The starting design is a nanobody modelled against KdgF, a pectin degradation protein from Mycobacteriales. Its long CDR3 lies across the target's loops, while CDR1, CDR2 and part of the framework rest on neighbouring strands.

Target sequence: MQANIFDVKEMIGFKPVQGMDGRAVFGAHMQLTYVTFEPGTVVPIHSHPQEQIGLLLRGDATLLLDTGEVQLTELSSYVVPGDVRHGLVVGWEGAVFVEAFHPVRQDYVDAARGKDVVPFQ

Starting nanobody: QVQLQESGGGLVQPGGSLRLSCAASGFTFSETVMYWVRQAPEKGLEWVSTILSKGGRTYYKDSVKGRFTVSRDNAKNTLYLQMNSLKPEDAAQYYCAKLPEVDGPPGYYNPWEEYRGQGTQVTVSS

Co-folded model of the target and the binder:
């Protein structure tokens, strides 16, 4: 079994929400997504069965939870358990995140497949 | 049913001021993130400003920062945009919008196109 190597700079992104560019590396059980948000991007309140761990690499954003609105700053990290409702508001400088999911987000697989841009092989 | 109605637009000279209002109903305004977007002729919708549900944190597009102030009155279910030092480039149809909620993960769409009012026109004479 050989490791597969990816360079997210060489990927063509998919855009599940206006102002969001996602570039995903899919393993068998988990996924890592490099996400760039334009200033002022909002991600609707939603949920999914996958657990999500995020890390804010640059910029600022507010994570929206039923329990409150939580400001994230550079190197803030969070865990959103499966099926917990959440959304995101991105600040005026935009934001760059790394987001991990377990299990894999099939909707992201489908979005990436339509672009011919996700290196699965 | 979510209803949003913008008002307060008009014709103004460069450097002038306008105050936009947005009356909201059909949802819990005080628990909802709100924002302003605008559309100039032959352009797509452009984000202008965001205000969190309690009004404690605001965000602005860089080109309007320092000139525009977003605010809300949760007791009156009303969103405001104070626009000062208006420029010709600010001329647009202005819309207020609410953050949507969806069942499951969002699909491809522009979230502010789904829940916005009819808009109010801001014209800056040049």
């Amino acid at each position: 079994m050989q490791a597969n190597i990816f360079d997210v700079k060489e990927m063509i992104g998919f855009k599940p929400v206006q102002g969001m560019d996602g570039r995903a590396v899919f393993g068998a059980h988990m996924q890592l997504t490099y996400v760039t948000f334009e200033p002022g991007t909002v991600v609707p309140i939603h949920s999914h069965p996958q657990e999500q761990i995020g890390l804010l690499l640059r910029g600022d954003a507010t994570l929206l939870l039923d329990t409150g609105e939580v400001q994230l700053t550079e190197l803030s990290s969070y865990v959103v358990p499966g099926d917990v409702r959440h959304g995101l508001v991105v600040g005026w400088e935009g934001a760059v995140f790394v987001e991990a999911f377990h299990p894999v987000r099939q909707d992201y697989v489908d979005a990436a497949r339509g672009k011919d841009v996700v290196p699965f092989q | 049913q979510v209803q949003l109605q913008e008002s307060g637009g008009g014709l103004v000279q460069p450097g002038g001021s306008l105050r936009l209002s947005c009356a909201a109903s059909g949802f819990t305004f005080s628990e909802t993130v709100m924002y302003w977007v605008r559309q100039a002729p032959e352009k797509g919708l452009e984000w202008v400003s965001t205000i969190l549900s309690k009004g404690g944190r605001t965000y602005y597009k860089d080109s309007v920062k320092g000139r525009f102030t977003v605010s809300r009155d949760n007791a009156k279910n009303t969103l405001y945009l104070q626009m000062n030092s208006l420029k010709p480039e600010d001329a647009a149809q202005y819309y207020c919008a609410k953050l949507p909620e969806v069942d499951g993960p969002p699909g491809y769409y522009n979230p502010w196109e789904e829940y916005r009012g009819q808009g109010t026109q801001v014209t800056v004479s040049s």

Residues are numbered sequentially along each chain, not by an antibody scheme. CDR3 makes backbone hydrogen bonds with target P16, Q18 and I45, and CDR2 bonds to target T62, E69 and Q71. Every structure here is computed, and every effect comes from comparing predicted interfaces, not from measurement.

## Glycine at 106

What does P106->G do in CDR3? It is predicted to weaken binding. The proline sits against target V17, P44 and H46, and with glycine the nanobody cannot be placed reliably. Losing the ring probably costs both nonpolar contact and loop stiffness. The starting design remains the current lead.

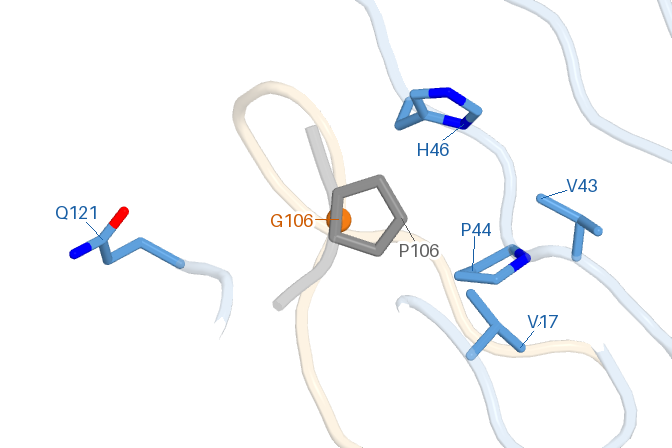
P106->G near target V17, P44 and H46, with the old side chain gray, the new one orange and target residues blue. Each close-up shows one of several predicted models, with close polar atoms joined by dashes; only those that persist from model to model count as bonds in the text.

## Positions 102 and 109

Suppose CDR3 takes V102->D and Y109->F together? The predicted effect is strongly negative. V102 touches target P44 and H46, while Y109 touches P44 and pairs its backbone with target Q18. The candidate has no dependable pose. Putting a charge in valine's nonpolar place looks harsher than removing a hydroxyl, but neither mutation is tested alone.

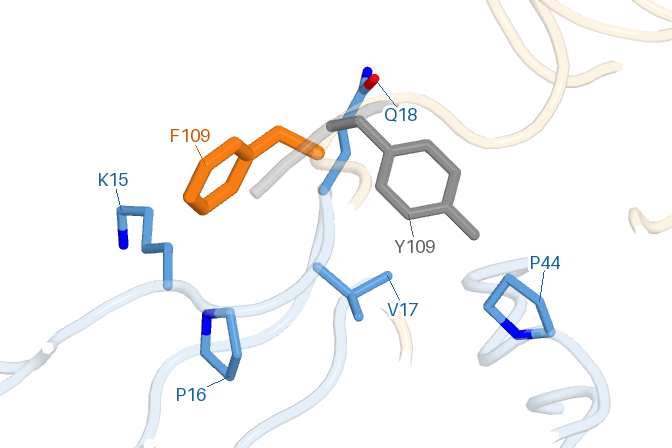
Y109->F beside target K15, P16, V17, Q18 and P44.

## Two lysines

How do V33->K in CDR1 and L52->K in CDR2 fare? They are predicted to weaken binding greatly. V33 rests on target L64 and V89, and L52 on target T62. No convincing complex emerges with the lysines, perhaps because these partners offer little to offset burying a charge.

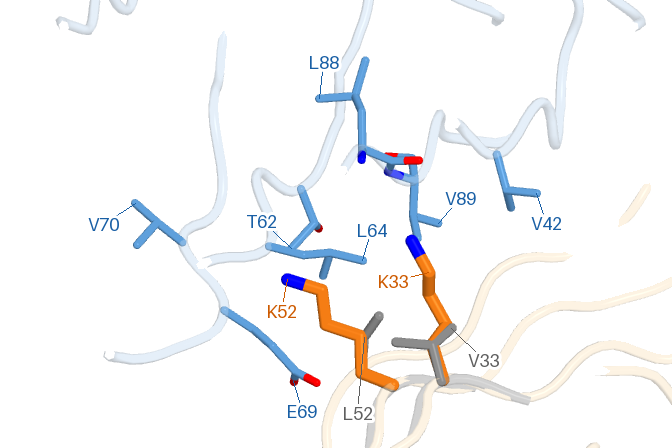
V33->K and L52->K laid onto the earlier pose, near target V42, T62, L64, E69 and V89.

## Histidine at 52

And L52->H by itself? Here too the predicted effect is strongly negative. Leucine's contact with target T62 gives way to an uncertain placement of the whole nanobody. A flat, polar ring may fit this site less well than an aliphatic side chain.

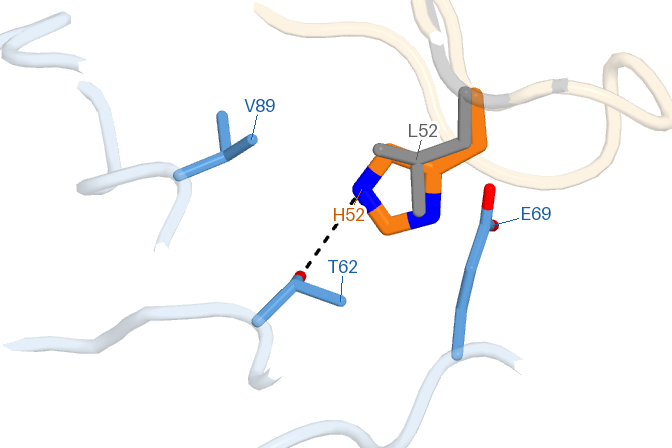
L52->H among target T62, E69 and V89.

## Aspartate at 104

What follows from G104->D in CDR3? Predicted binding weakens sharply. The glycine only grazes target H46 and S47, yet the candidate finds no reliable pose. Those faint contacts do not explain so large an effect.

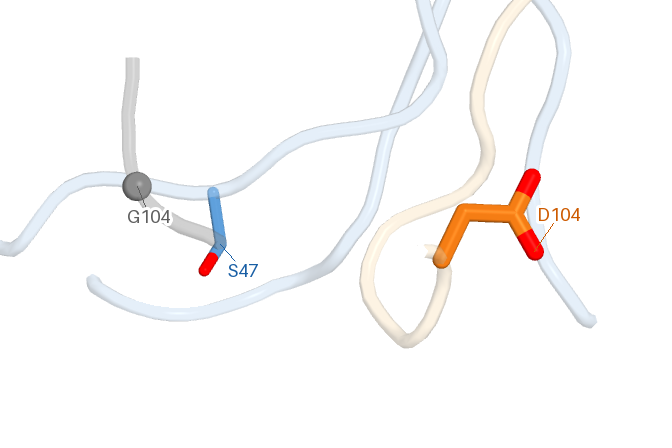
G104->D laid onto the earlier pose, beside target S47.

## Two prolines exchanged

What if CDR3 receives P100->A and P106->L? The pair is predicted to strengthen binding, and this candidate becomes the current lead. A100 keeps proline's contact with target P44 and its backbone bond to target I45. L106 covers target V17, P44 and H46, preserving the nonpolar bulk that glycine lacks.

Elsewhere, binder G104 gains a backbone bond to target S47, and binder D62 meets target W92. Binder L99 trades target L64 for P44, while binder V102 and P105 leave target P44 and D107, respectively. The loop seems to resettle, though neither mutation can take the credit alone.

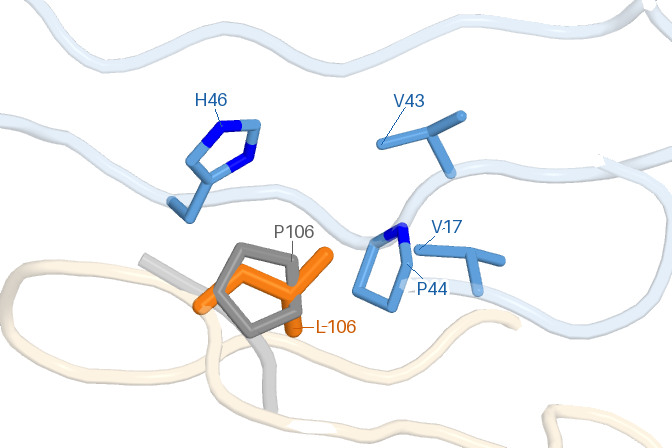
P106->L against target V17, V43, P44 and H46.

## Alanine at 53

Which way does S53->A in CDR2 go? Its predicted effect is positive, so it joins A100 and L106 in the current lead. Serine bonds to target E69 through both backbone and side chain, and alanine keeps only the backbone bond. A hydroxyl must shed water to enter an interface, and this one's bond may not repay that cost.

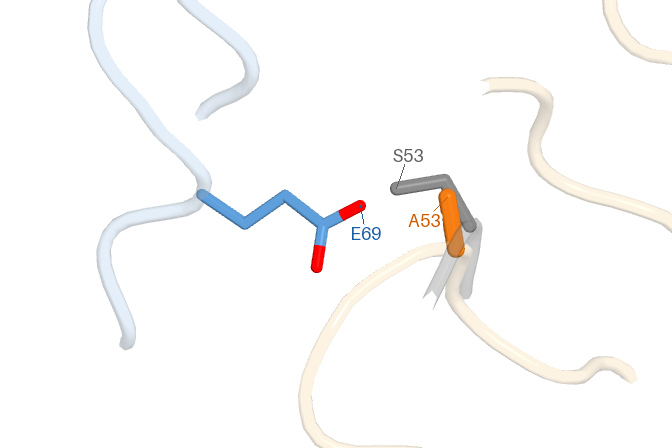
S53->A next to target E69.

## Positions 100 and 104

What comes of reverting with A100->P while adding G104->N? Binding is predicted to weaken. Position 100 keeps its contacts, but 104 exchanges its backbone bond to target S47 for a hydrogen bond to target D107. Binder L106 slips from target V17 and P44 to P16, suggesting that the pair disturbs the loop's seating.

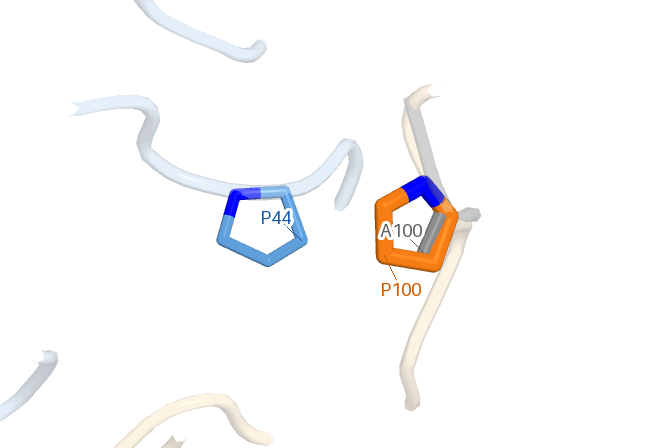
A100->P beside target P44.

## Shorter side chains in CDR2

How about L52->V with K54->G? The predicted effect is negative. Valine still reaches target T62 and E69 but misses V89. Glycine gives up lysine's packing and backbone bond with target E69. Either loss could matter, and a new bond from binder R57 to target T62 apparently does not compensate.

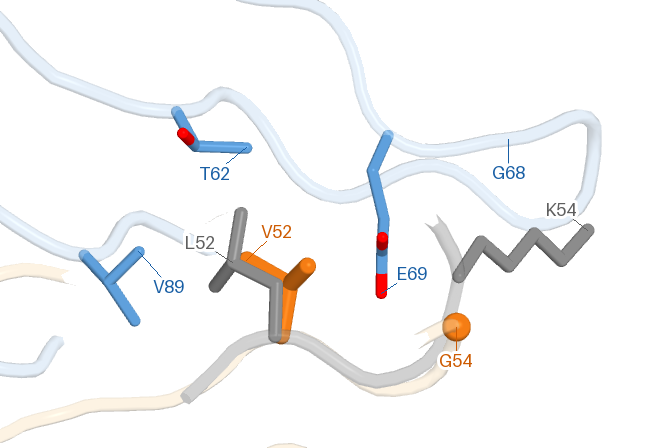
L52->V and K54->G near target T62, G68, E69 and V89.

## Aspartate at 104 in a new setting

How does G104->D behave in the current lead? It is again predicted to weaken binding, though less severely. The backbone bond to target S47 disappears, and binder L106 leaves target V17 and P44. This time the model offers a clue: the aspartate lies close to target D107, where like charges probably repel.

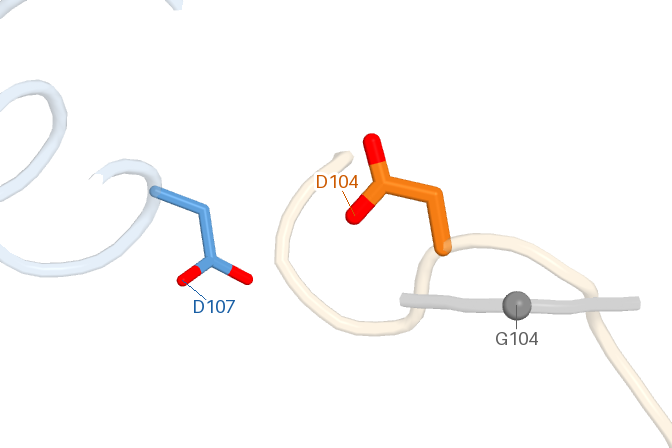
G104->D near target D107, with the old binder laid onto the new pose.

## Phenylalanine at 35

What does Y35->F change in CDR1? It is predicted to weaken binding considerably. Both rings lie against target V42, so the direct contact does not explain the result. Binder W47 and D62 lose target W92, and binder A100 loses target P44, hinting that the hydroxyl supports the wider binding surface.

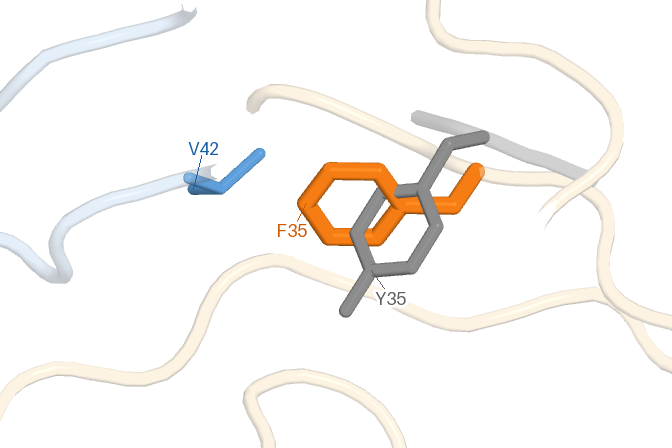
Y35->F against target V42.

## Positions 104 and 110

Where do G104->E and N110->Y take CDR3? Their predicted effect is large and negative. Tyrosine touches target Q18 as asparagine does, while glutamate loses the backbone bond to target S47 and merely brushes it and H46. Another acid at 104 fits the earlier pattern, although the tyrosine may contribute.

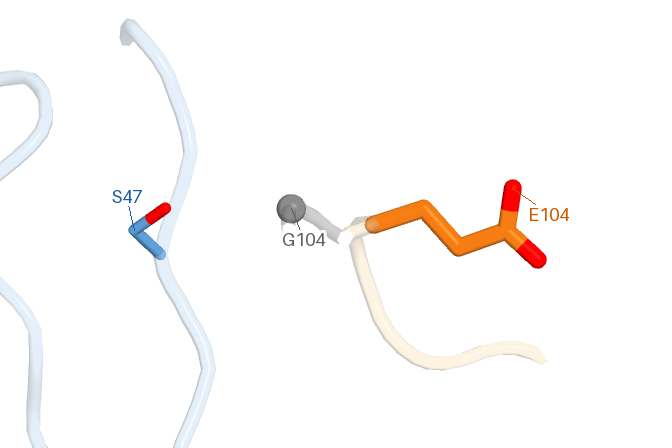
G104->E beside target S47.

## Positions 104 and 112

What about G104->S with W112->Y, also in CDR3? Together they are predicted to weaken binding. Serine loses the bond to target S47 and scarcely reaches target D107. Tyrosine replaces tryptophan's contacts at target Q18 and G40 with a hydrogen bond to the G40 backbone. Binder L106 again leaves target V17 and P44, so lost packing is a plausible cause.

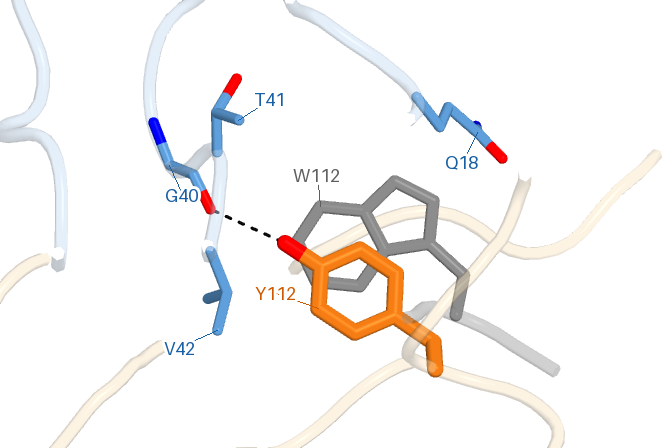
W112->Y near target Q18, G40, T41 and V42.

## Serine at 55

What happens with G55->S in CDR2? Binding is predicted to strengthen, and the current lead takes on the mutation. Glycine has no lasting target contact, whereas serine bonds to target E69 through both backbone and side chain. Binder K54 also gains a bond to the backbone of target D66. A carboxylate can accept several hydrogen bonds, and a hydroxyl seems better placed here than at 53.

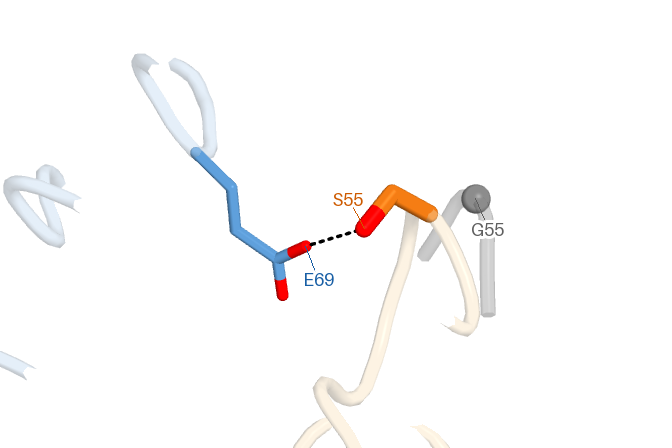
G55->S next to target E69.

## Glutamine at 111

How does CDR3 respond to P111->Q? Predicted binding is essentially unchanged, and the current lead keeps proline. Glutamine retains the contact with target V42 but loses target Q18, while binder W112 leaves target T41. Those two contacts appear dispensable in this setting.

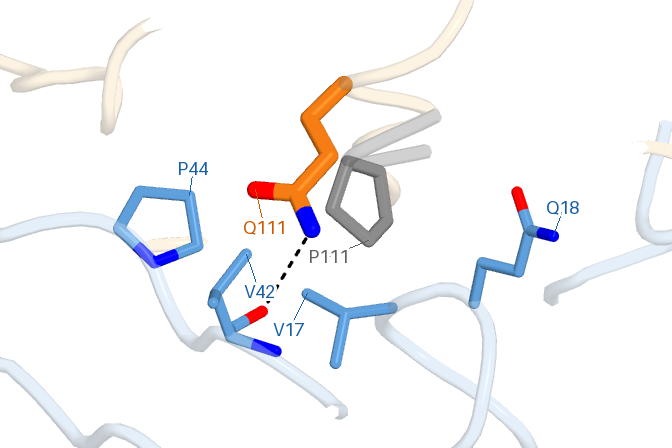
P111->Q among target V17, Q18, V42 and P44.

## Arginine at 104

And what does G104->R do? The predicted effect is about neutral, so glycine stays. Arginine loses the backbone bond to target S47 and holds no stable contact of its own, though binder P105 now meets target D107. Neither size nor that lost bond alone therefore seems to explain the other candidates at 104. For the acids, negative charge is the likelier problem.

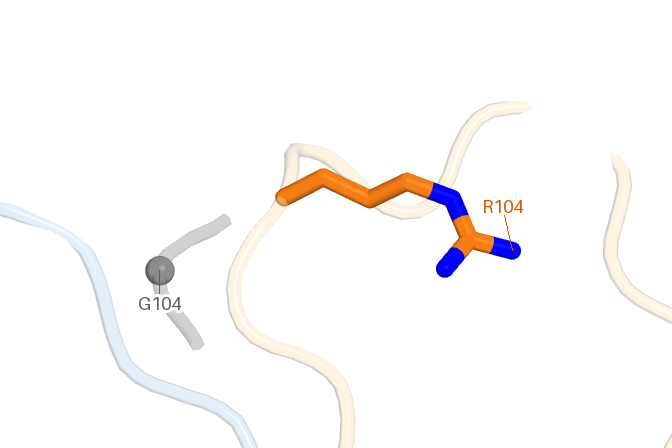
G104->R, with the old binder laid onto the new pose.

## What KdgF asks of a binder

The best design carries S53->A, G55->S, P100->A and P106->L. It is predicted to bind far better than the start, with moderate confidence in the modelled interface.

Final nanobody: QVQLQESGGGLVQPGGSLRLSCAASGFTFSETVMYWVRQAPEKGLEWVSTILAKSGRTYYKDSVKGRFTVSRDNAKNTLYLQMNSLKPEDAAQYYCAKLAEVDGPLGYYNPWEEYRGQGTQVTVSS

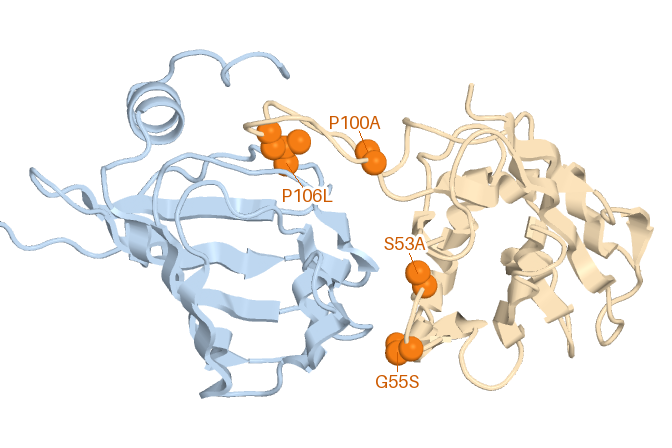
The final complex, with the target pale blue, the binder pale orange and side chains that differ from the start as orange spheres.

In CDR3, the predictions favor a backbone that bonds to target P16, Q18 and I45, with binder E101 forming a salt bridge to target R85. They prefer alanine at 100 paired with leucine at 106, which covers target V17, P44 and H46. In CDR2, they favor leucine at 52 against target T62 and V89, alanine at 53, and serine at 55 among the hydrogen bond donors around target E69. CDR1 does better with tyrosine than phenylalanine at 35, over target V42.

The predictions argue against acids at binder position 104, glycine at 106 and histidine at 52. Charges at the nonpolar binder positions 33, 52 and 102 also look unfavorable, though that evidence comes only from paired mutations.